# Single substitutions in a minibinder designed against a NADAR family protein

The target was a NADAR family protein from Sphingomonadales.

Target sequence: MSEVERFTFFWSGPFSQWHKSAFNLDGVVYNTAEQYMMAEKARLFRDHEACARILAATDPRDQKAIGRRVRDFDESRWNTAARDIVYRGNRAKFTTHRDLLTTLFNTQGTTLVEASPLDTIWGIGLAADDPDANDRTKWRGTNWLGEVLTNLRDTLLAEQAAKGIPEIVERAVRKSKDRA

Starting binder sequence (63 residues): VSEDEREERRLYRQEFVDFLRRSAGDTSPAAERRRAAIIDFARRHLSPEDFAELLREYAEFLQ

Backbone model:
């Protein structure tokens, strides 16, 4: 009878859009998932100058700040595209770095949740140690990043099972049972 | 916490300060509670040095 949903909370670290994690996507190197997200935002609104500045910026805070000022911004168009953009960037990030992929797979059986009081769209607007964080009906945000990452993990696991690559799946299972 | 994660958190300090400054004009109880929650979160997750800097920057803005 217990159908209690289990959560993996994060705010900073491997699952953060700001985690340094160089990856190539369509011939362009990005140093964070944020850089890809903001570059795609600039491309969506045809702001080539902002795109060039984002690609030249090494700090994710600067990347975000430039993306916040893209010209001709339309919130509806961005909100429609944003989750797919973030999914694509994170797919490249997590498939480029074996340690990150293993970390993602070790969360199997849980829902990933971005837990900070700051973000109510990509996160839940609550810190992980807030009692309300364990009850999704009390969240103050939509957890878009957490849901994207959960879906990405499950998609990648399904793809690995379909290819018959038991070594990778076996490695993730050993890691989830590791006391360390 | 890794060195990369500590550096990431240092960058988030600036985002917290930016939010506190942008929202300071909203004196509603809901806005005040949210700012208090962010300050408490920063106190718990930033280094003491970074938290002290956050408080200094915010206090300077309020003056």

None of the binders described here was made or assayed; their structures and all effects on binding are predictions.

## E5A

The substitution E5A, in the binder's first helix, was predicted to be severely damaging. In the starting design, Glu5 donated or accepted a hydrogen bond with Ser12 of the target and lay against both that serine and Gly13, in a target loop. With alanine, the binder could no longer be placed on the target with confidence, so no new contacts could be assigned. A methyl side chain has neither the reach nor the hydrogen-bonding groups of glutamate, which suggested that this polar contact helped to anchor the helix. The starting design remained the parent sequence.

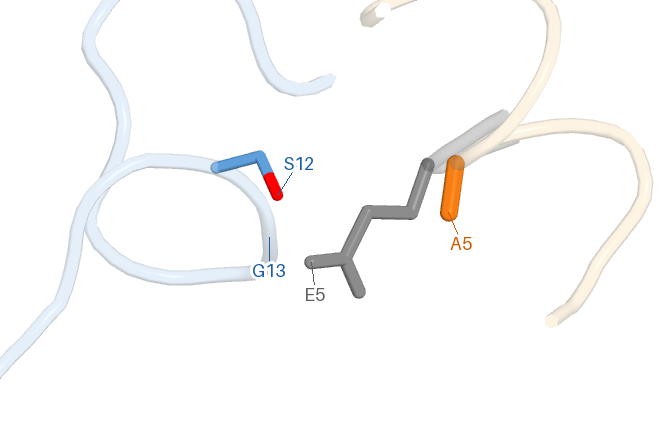
Close-up of E5A with target residues Ser12 and Gly13, showing the old side chain in gray, the new one in orange and the target's residues in blue. Here and below, any dashes link polar atoms that lie close in one sampled model; only those that persist from model to model count as bonds in the text.

## Y12K

Y12K, also in the first helix, was predicted to be advantageous. Tyr12 had rested against the target's Trp11 and Trp18. Lysine kept contact with both tryptophans and added hydrogen bonds to the target's Ser16 and to the backbone of Trp11. Its methylene groups can lie along aromatic rings while its terminal amine reaches polar acceptors, a combination that probably suited this site.

Elsewhere, binder Arg34 gained a hydrogen bond to the backbone of target Pro117, and binder Arg22 was no longer close to the like-charged target Arg68. Binder Glu15 lost its contact and salt bridge with target Arg61. The candidate became the parent sequence.

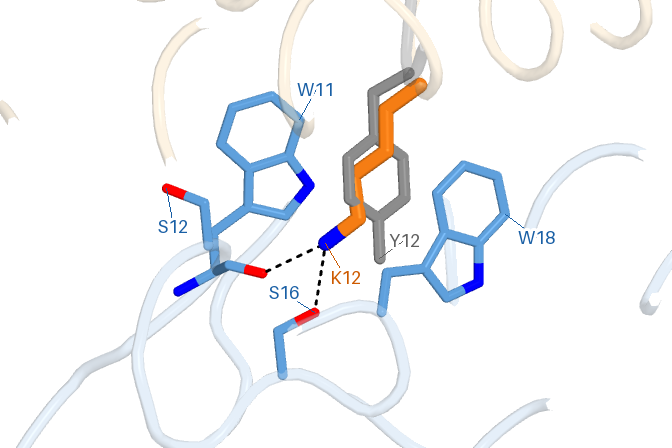
Close-up of Y12K with target residues Trp11, Ser12, Ser16 and Trp18.

## D4Q

Near the binder's N terminus, D4Q was predicted to be damaging. Asp4 had only grazed the target's Lys20. The longer glutamine lay against His19 and Lys20 of the target, hydrogen-bonding to the histidine and to the lysine backbone. These added contacts did not explain the outcome. Possible costs were the removal of a negative charge near Lys20 and the loss of a distant contact between binder Phe41 and target Ser116. Asp4 was retained.

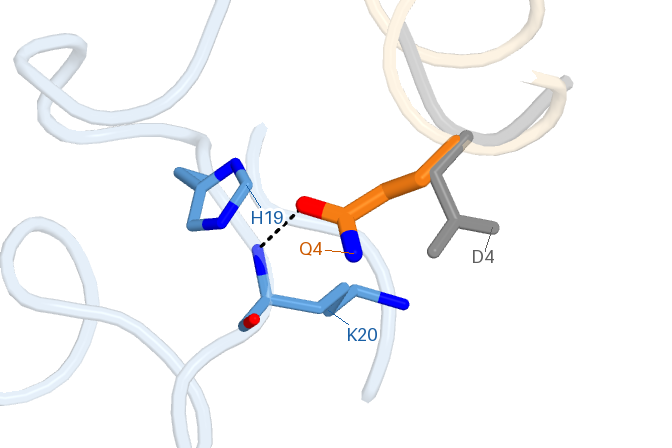
Close-up of D4Q with target residues His19 and Lys20.

## E15Q

The next candidate carried E15Q, in the first helix, and was predicted to be tolerated, with essentially no change from the parent sequence. Glu15 had contacted the target's Trp18 and Lys64 and formed a salt bridge with the lysine. Glutamine, similar in size but uncharged, kept only the contact with Trp18. The salt bridge therefore appeared to contribute little, as can happen when water competes for the charged groups. The substitution was not carried forward.

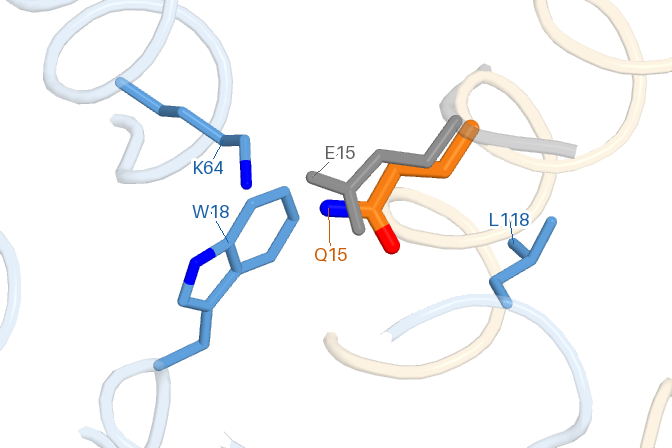
Close-up of E15Q with target residues Trp18, Lys64 and Leu118.

## E5K

A charge reversal in the first helix, E5K, was predicted to be highly damaging. As with alanine, no reliable binding arrangement emerged, leaving no identifiable replacement for the contacts of Glu5 with target Ser12 and Gly13. Lysine is long enough to reach the loop, but its charged amine cannot accept a hydrogen bond. Together, the two substitutions suggested that the site needed the carboxylate of glutamate and that length alone was insufficient. Glu5 was kept.

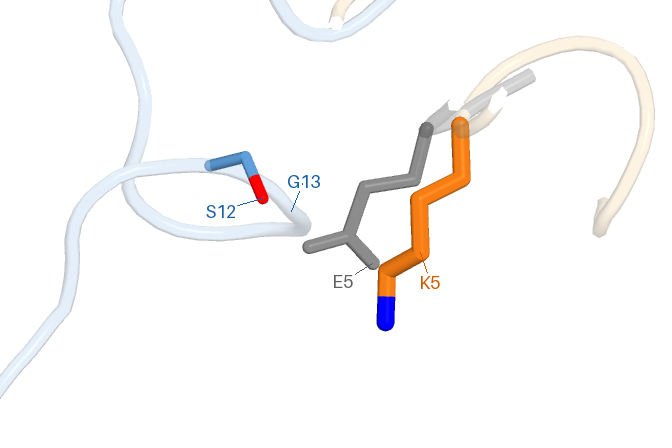
Close-up of E5K with target residues Ser12 and Gly13.

## F16E

F16E, further along the first helix, was predicted to be damaging. The ring of Phe16 had been seated against the target's Trp11 and Leu118, whereas glutamate made only marginal contact with Trp11 and Pro117. The second helix also lost interactions: the hydrogen bond from Arg34 to the target's Pro117 backbone, the contact of Ile38 with that proline, and the contact of Phe41 with target Ser116.

Binder Gln14 gained a hydrogen bond to target Arg61 and binder Glu15 reached target Leu118, but binder Arg22 again approached target Arg68. A carboxylate was probably a poor match for this nonpolar patch, and the parent sequence kept Phe16.

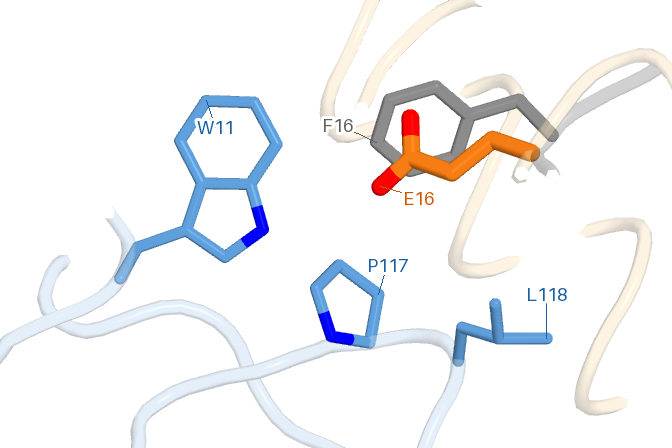
Close-up of F16E with target residues Trp11, Pro117 and Leu118.

## E15R

Reversing the charge at binder position 15 with E15R was predicted to be damaging. Arginine preserved the contact with target Trp18 and formed a new salt bridge with target Asp119. However, it placed a positive charge near the target's Lys64, the former partner of Glu15. Because neutral glutamine had been tolerated, repulsion or the greater bulk of arginine was a likelier cause than loss of the original salt bridge. The candidate was set aside.

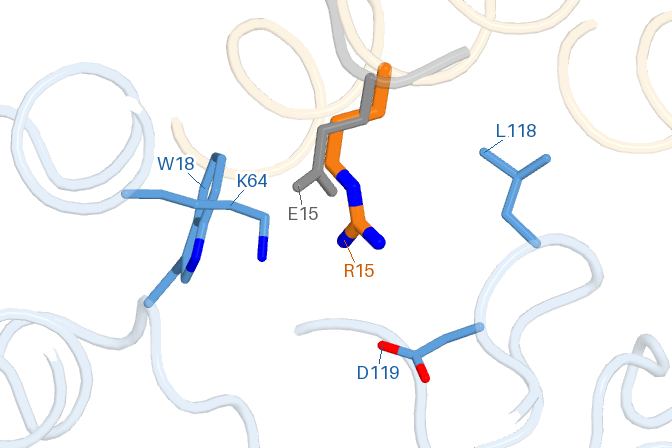
Close-up of E15R with target residues Trp18, Lys64, Leu118 and Asp119.

## I38V

In the second helix, I38V was predicted to be advantageous. Ile38 had contacted the target's Pro117, and valine, although shorter by one carbon, contacted both Pro117 and Leu118. The smaller side chain may have let this nonpolar stretch of the target loop settle more closely against the helix. The gain came even though binder Arg22 moved back near the like-charged target Arg68. This candidate, containing Y12K and I38V, became the parent sequence.

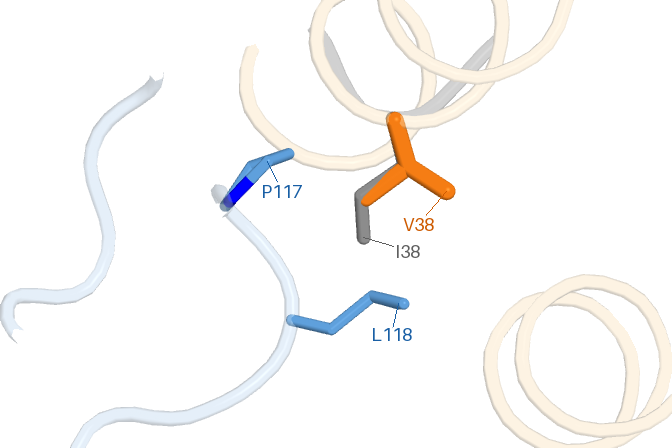
Close-up of I38V with target residues Pro117 and Leu118.

## L11G

Removing a side chain from the first helix with L11G was predicted to be damaging. Leu11 had fitted against Trp18, Asp59 and Pro60 of the target, while glycine came only faintly into contact with Trp18 and Arg61. The likely cost was the loss of hydrophobic packing, perhaps compounded by the low helical propensity of glycine. Separation of binder Arg22 from target Arg68 did not compensate, and Leu11 stayed.

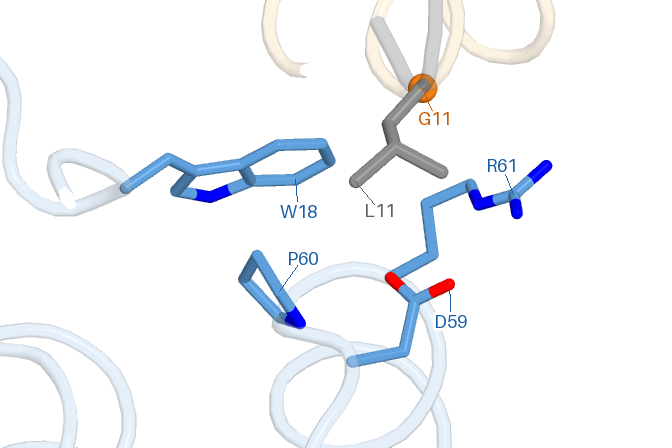
Close-up of L11G with target residues Trp18, Asp59, Pro60 and Arg61.

## Q14E

For Q14E, in the first helix, the predicted effect was damaging. Gln14 had lain against the target's Arg61, and glutamate maintained that contact while adding a salt bridge. The contacts offered no explanation for the decline, although the result showed that an additional charge pair need not improve a design. The parent sequence was unchanged.

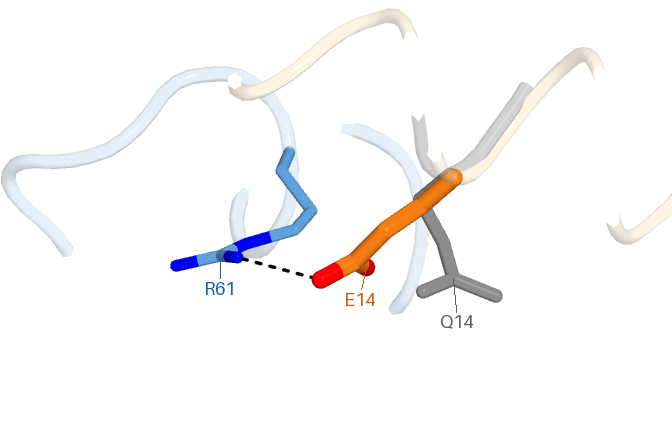
Close-up of Q14E with target residues Arg61.

## V38L

V38L, in the second helix, was predicted to be severely damaging. Val38 had touched both Pro117 and Leu118 of the target, but leucine touched only Leu118, and the nearby binder Phe41 lost its contact with target Ser116. Leucine has the same composition as the original isoleucine but branches one carbon farther from the backbone. The order of preference, valine over isoleucine over leucine, suggested a tight space best filled by a small β-branched side chain. Val38 was retained.

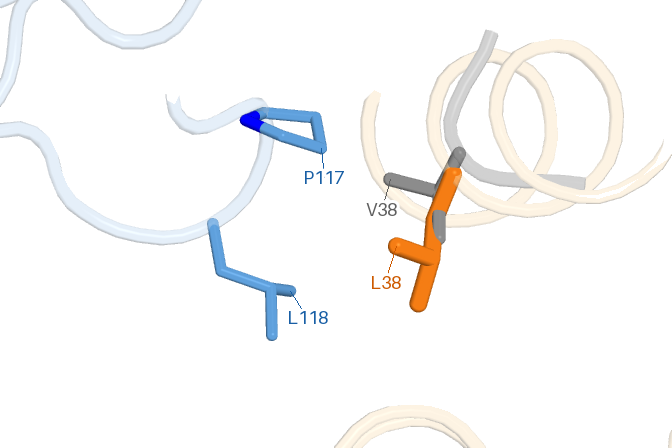
Close-up of V38L with target residues Pro117 and Leu118.

## F16L

The hydrophobic substitution F16L was predicted to be damaging. Like Phe16, leucine contacted the target's Trp11 and Leu118. The losses lay in the binder's second helix, where Val38 parted from target Pro117 and Leu118, and Phe41 from target Ser116. Glutamate at position 16 had also disrupted contacts of this helix. The phenyl ring thus seemed to help hold both helices against the target in a way that hydrophobicity alone did not reproduce. Phe16 remained in the parent sequence.

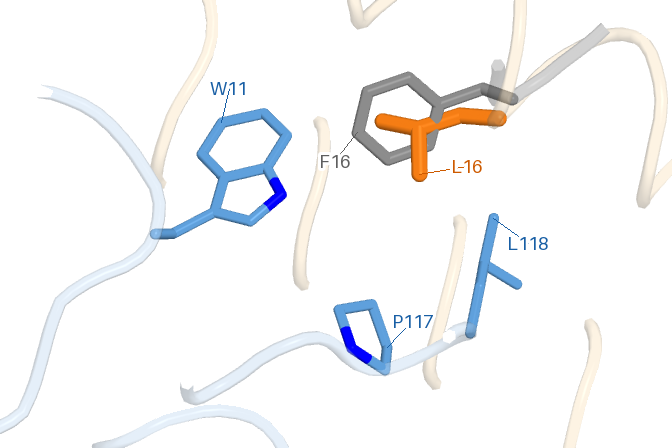
Close-up of F16L with target residues Trp11, Pro117 and Leu118.

## R34Q

Prediction also marked R34Q, in the second helix, as damaging. Arg34 had hydrogen-bonded to the target backbone at Pro117 and Leu118, whereas glutamine kept only the bond to Pro117. The long side chain and broad guanidinium group of arginine can span neighboring carbonyl oxygens, which the shorter, neutral amide apparently could not do here. The substitution was discarded.

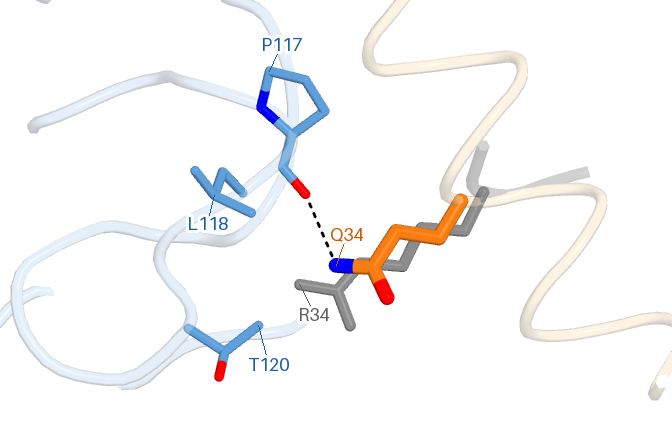
Close-up of R34Q with target residues Pro117, Leu118 and Thr120.

## R44K

The conservative substitution R44K, later in the second helix, was predicted to be advantageous. Both arginine and lysine formed a salt bridge with the target's Asp129, and no other contact changed. The contacts therefore did not reveal why lysine was preferred, though its more compact charged group may have fitted the aspartate better. The candidate became the parent sequence, now carrying Y12K, I38V and R44K.

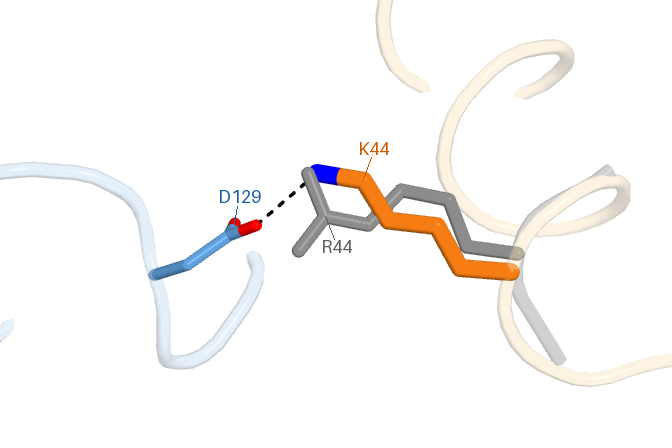
Close-up of R44K with target residue Asp129.

## H45I

At the adjacent binder position, H45I was predicted to be tolerated, leaving the design about level with the parent sequence. Isoleucine lay against the target's Trp11, as His45 had, while binder Arg9 lost its contact with the same tryptophan. An imidazole ring was evidently not required to cover this part of Trp11. With no clear gain, His45 was kept.

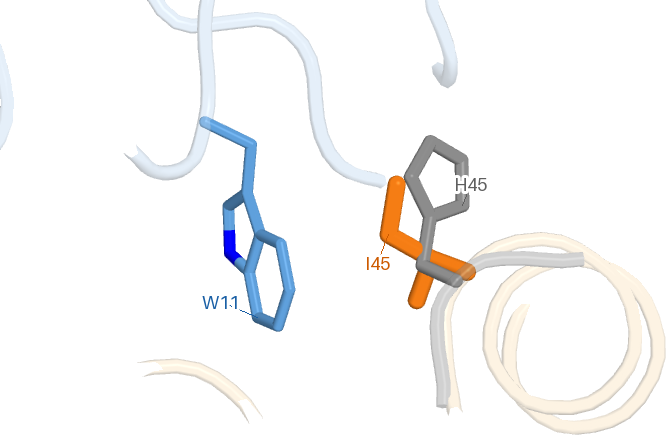
Close-up of H45I with target residue Trp11.

## E15Q in the updated parent sequence

Introduced into the parent sequence that now included Val38 and Lys44, E15Q was again predicted to be tolerated, with no appreciable effect. The salt bridge from Glu15 to target Lys64 disappeared, and glutamine only brushed the target's Trp18, Lys64 and Leu118. This supported the inference that position 15 contributed little through either its charge pair or its packing. Glu15 was left in place.

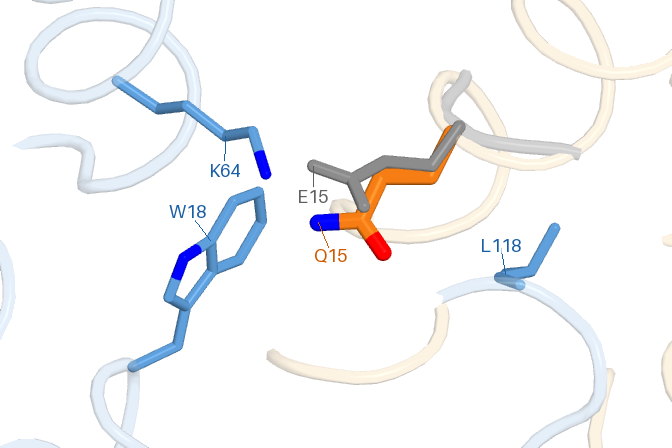
Close-up of E15Q with target residues Trp18, Lys64 and Leu118.

## Final design

The best design combined Y12K, I38V and R44K. It was predicted to be a large improvement over the starting design, and its interface was modelled with confidence.

Final binder sequence: VSEDEREERRLKRQEFVDFLRRSAGDTSPAAERRRAAVIDFARKHLSPEDFAELLREYAEFLQ

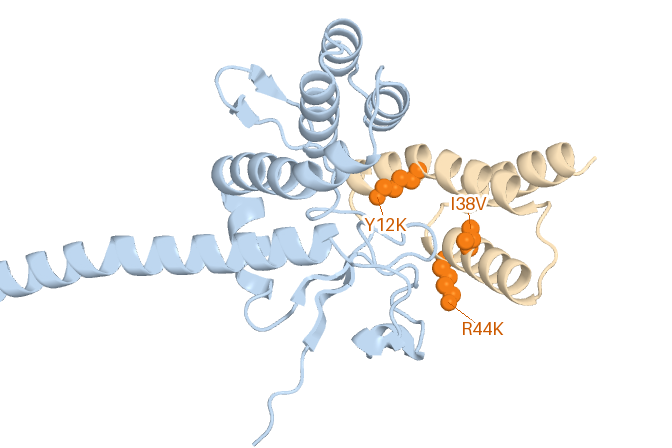
The whole final complex, with the target in pale blue, the binder in pale orange and the side chains that differ from the start as orange spheres.

## What the predictions favor against this target

On the first helix, the predictions favored glutamate at position 5, against the target's Ser12 and Gly13, and lysine at position 12, where it could contact target Trp11 and Trp18 while hydrogen-bonding to Ser16 and the Trp11 backbone. They also favored leucine at position 11, beside target Trp18 and Pro60, and phenylalanine at position 16, against target Trp11 and Leu118.

On the second helix, the preferred residues were arginine at position 34 for the backbone of target Pro117 and Leu118, a compact valine at position 38 against the same residues, and lysine at position 44 opposite target Asp129. Binder Glu8, Arg9, Phe19 and Phe41 also contributed contacts but were never substituted, so their requirements remained unknown. Position 15 accepted glutamate or glutamine, and position 45 accepted histidine or isoleucine.

The predictions most strongly disfavored replacing binder Glu5 with alanine or lysine and placing leucine at position 38. They also argued against trimming Leu11, Phe16 or Arg34, and against arginine at position 15, near target Lys64. New polar contacts from glutamine at position 4 or glutamate at position 14 came with poorer predicted outcomes, so close fit to the target's loops appeared to be a better guide than added hydrogen bonds or salt bridges alone.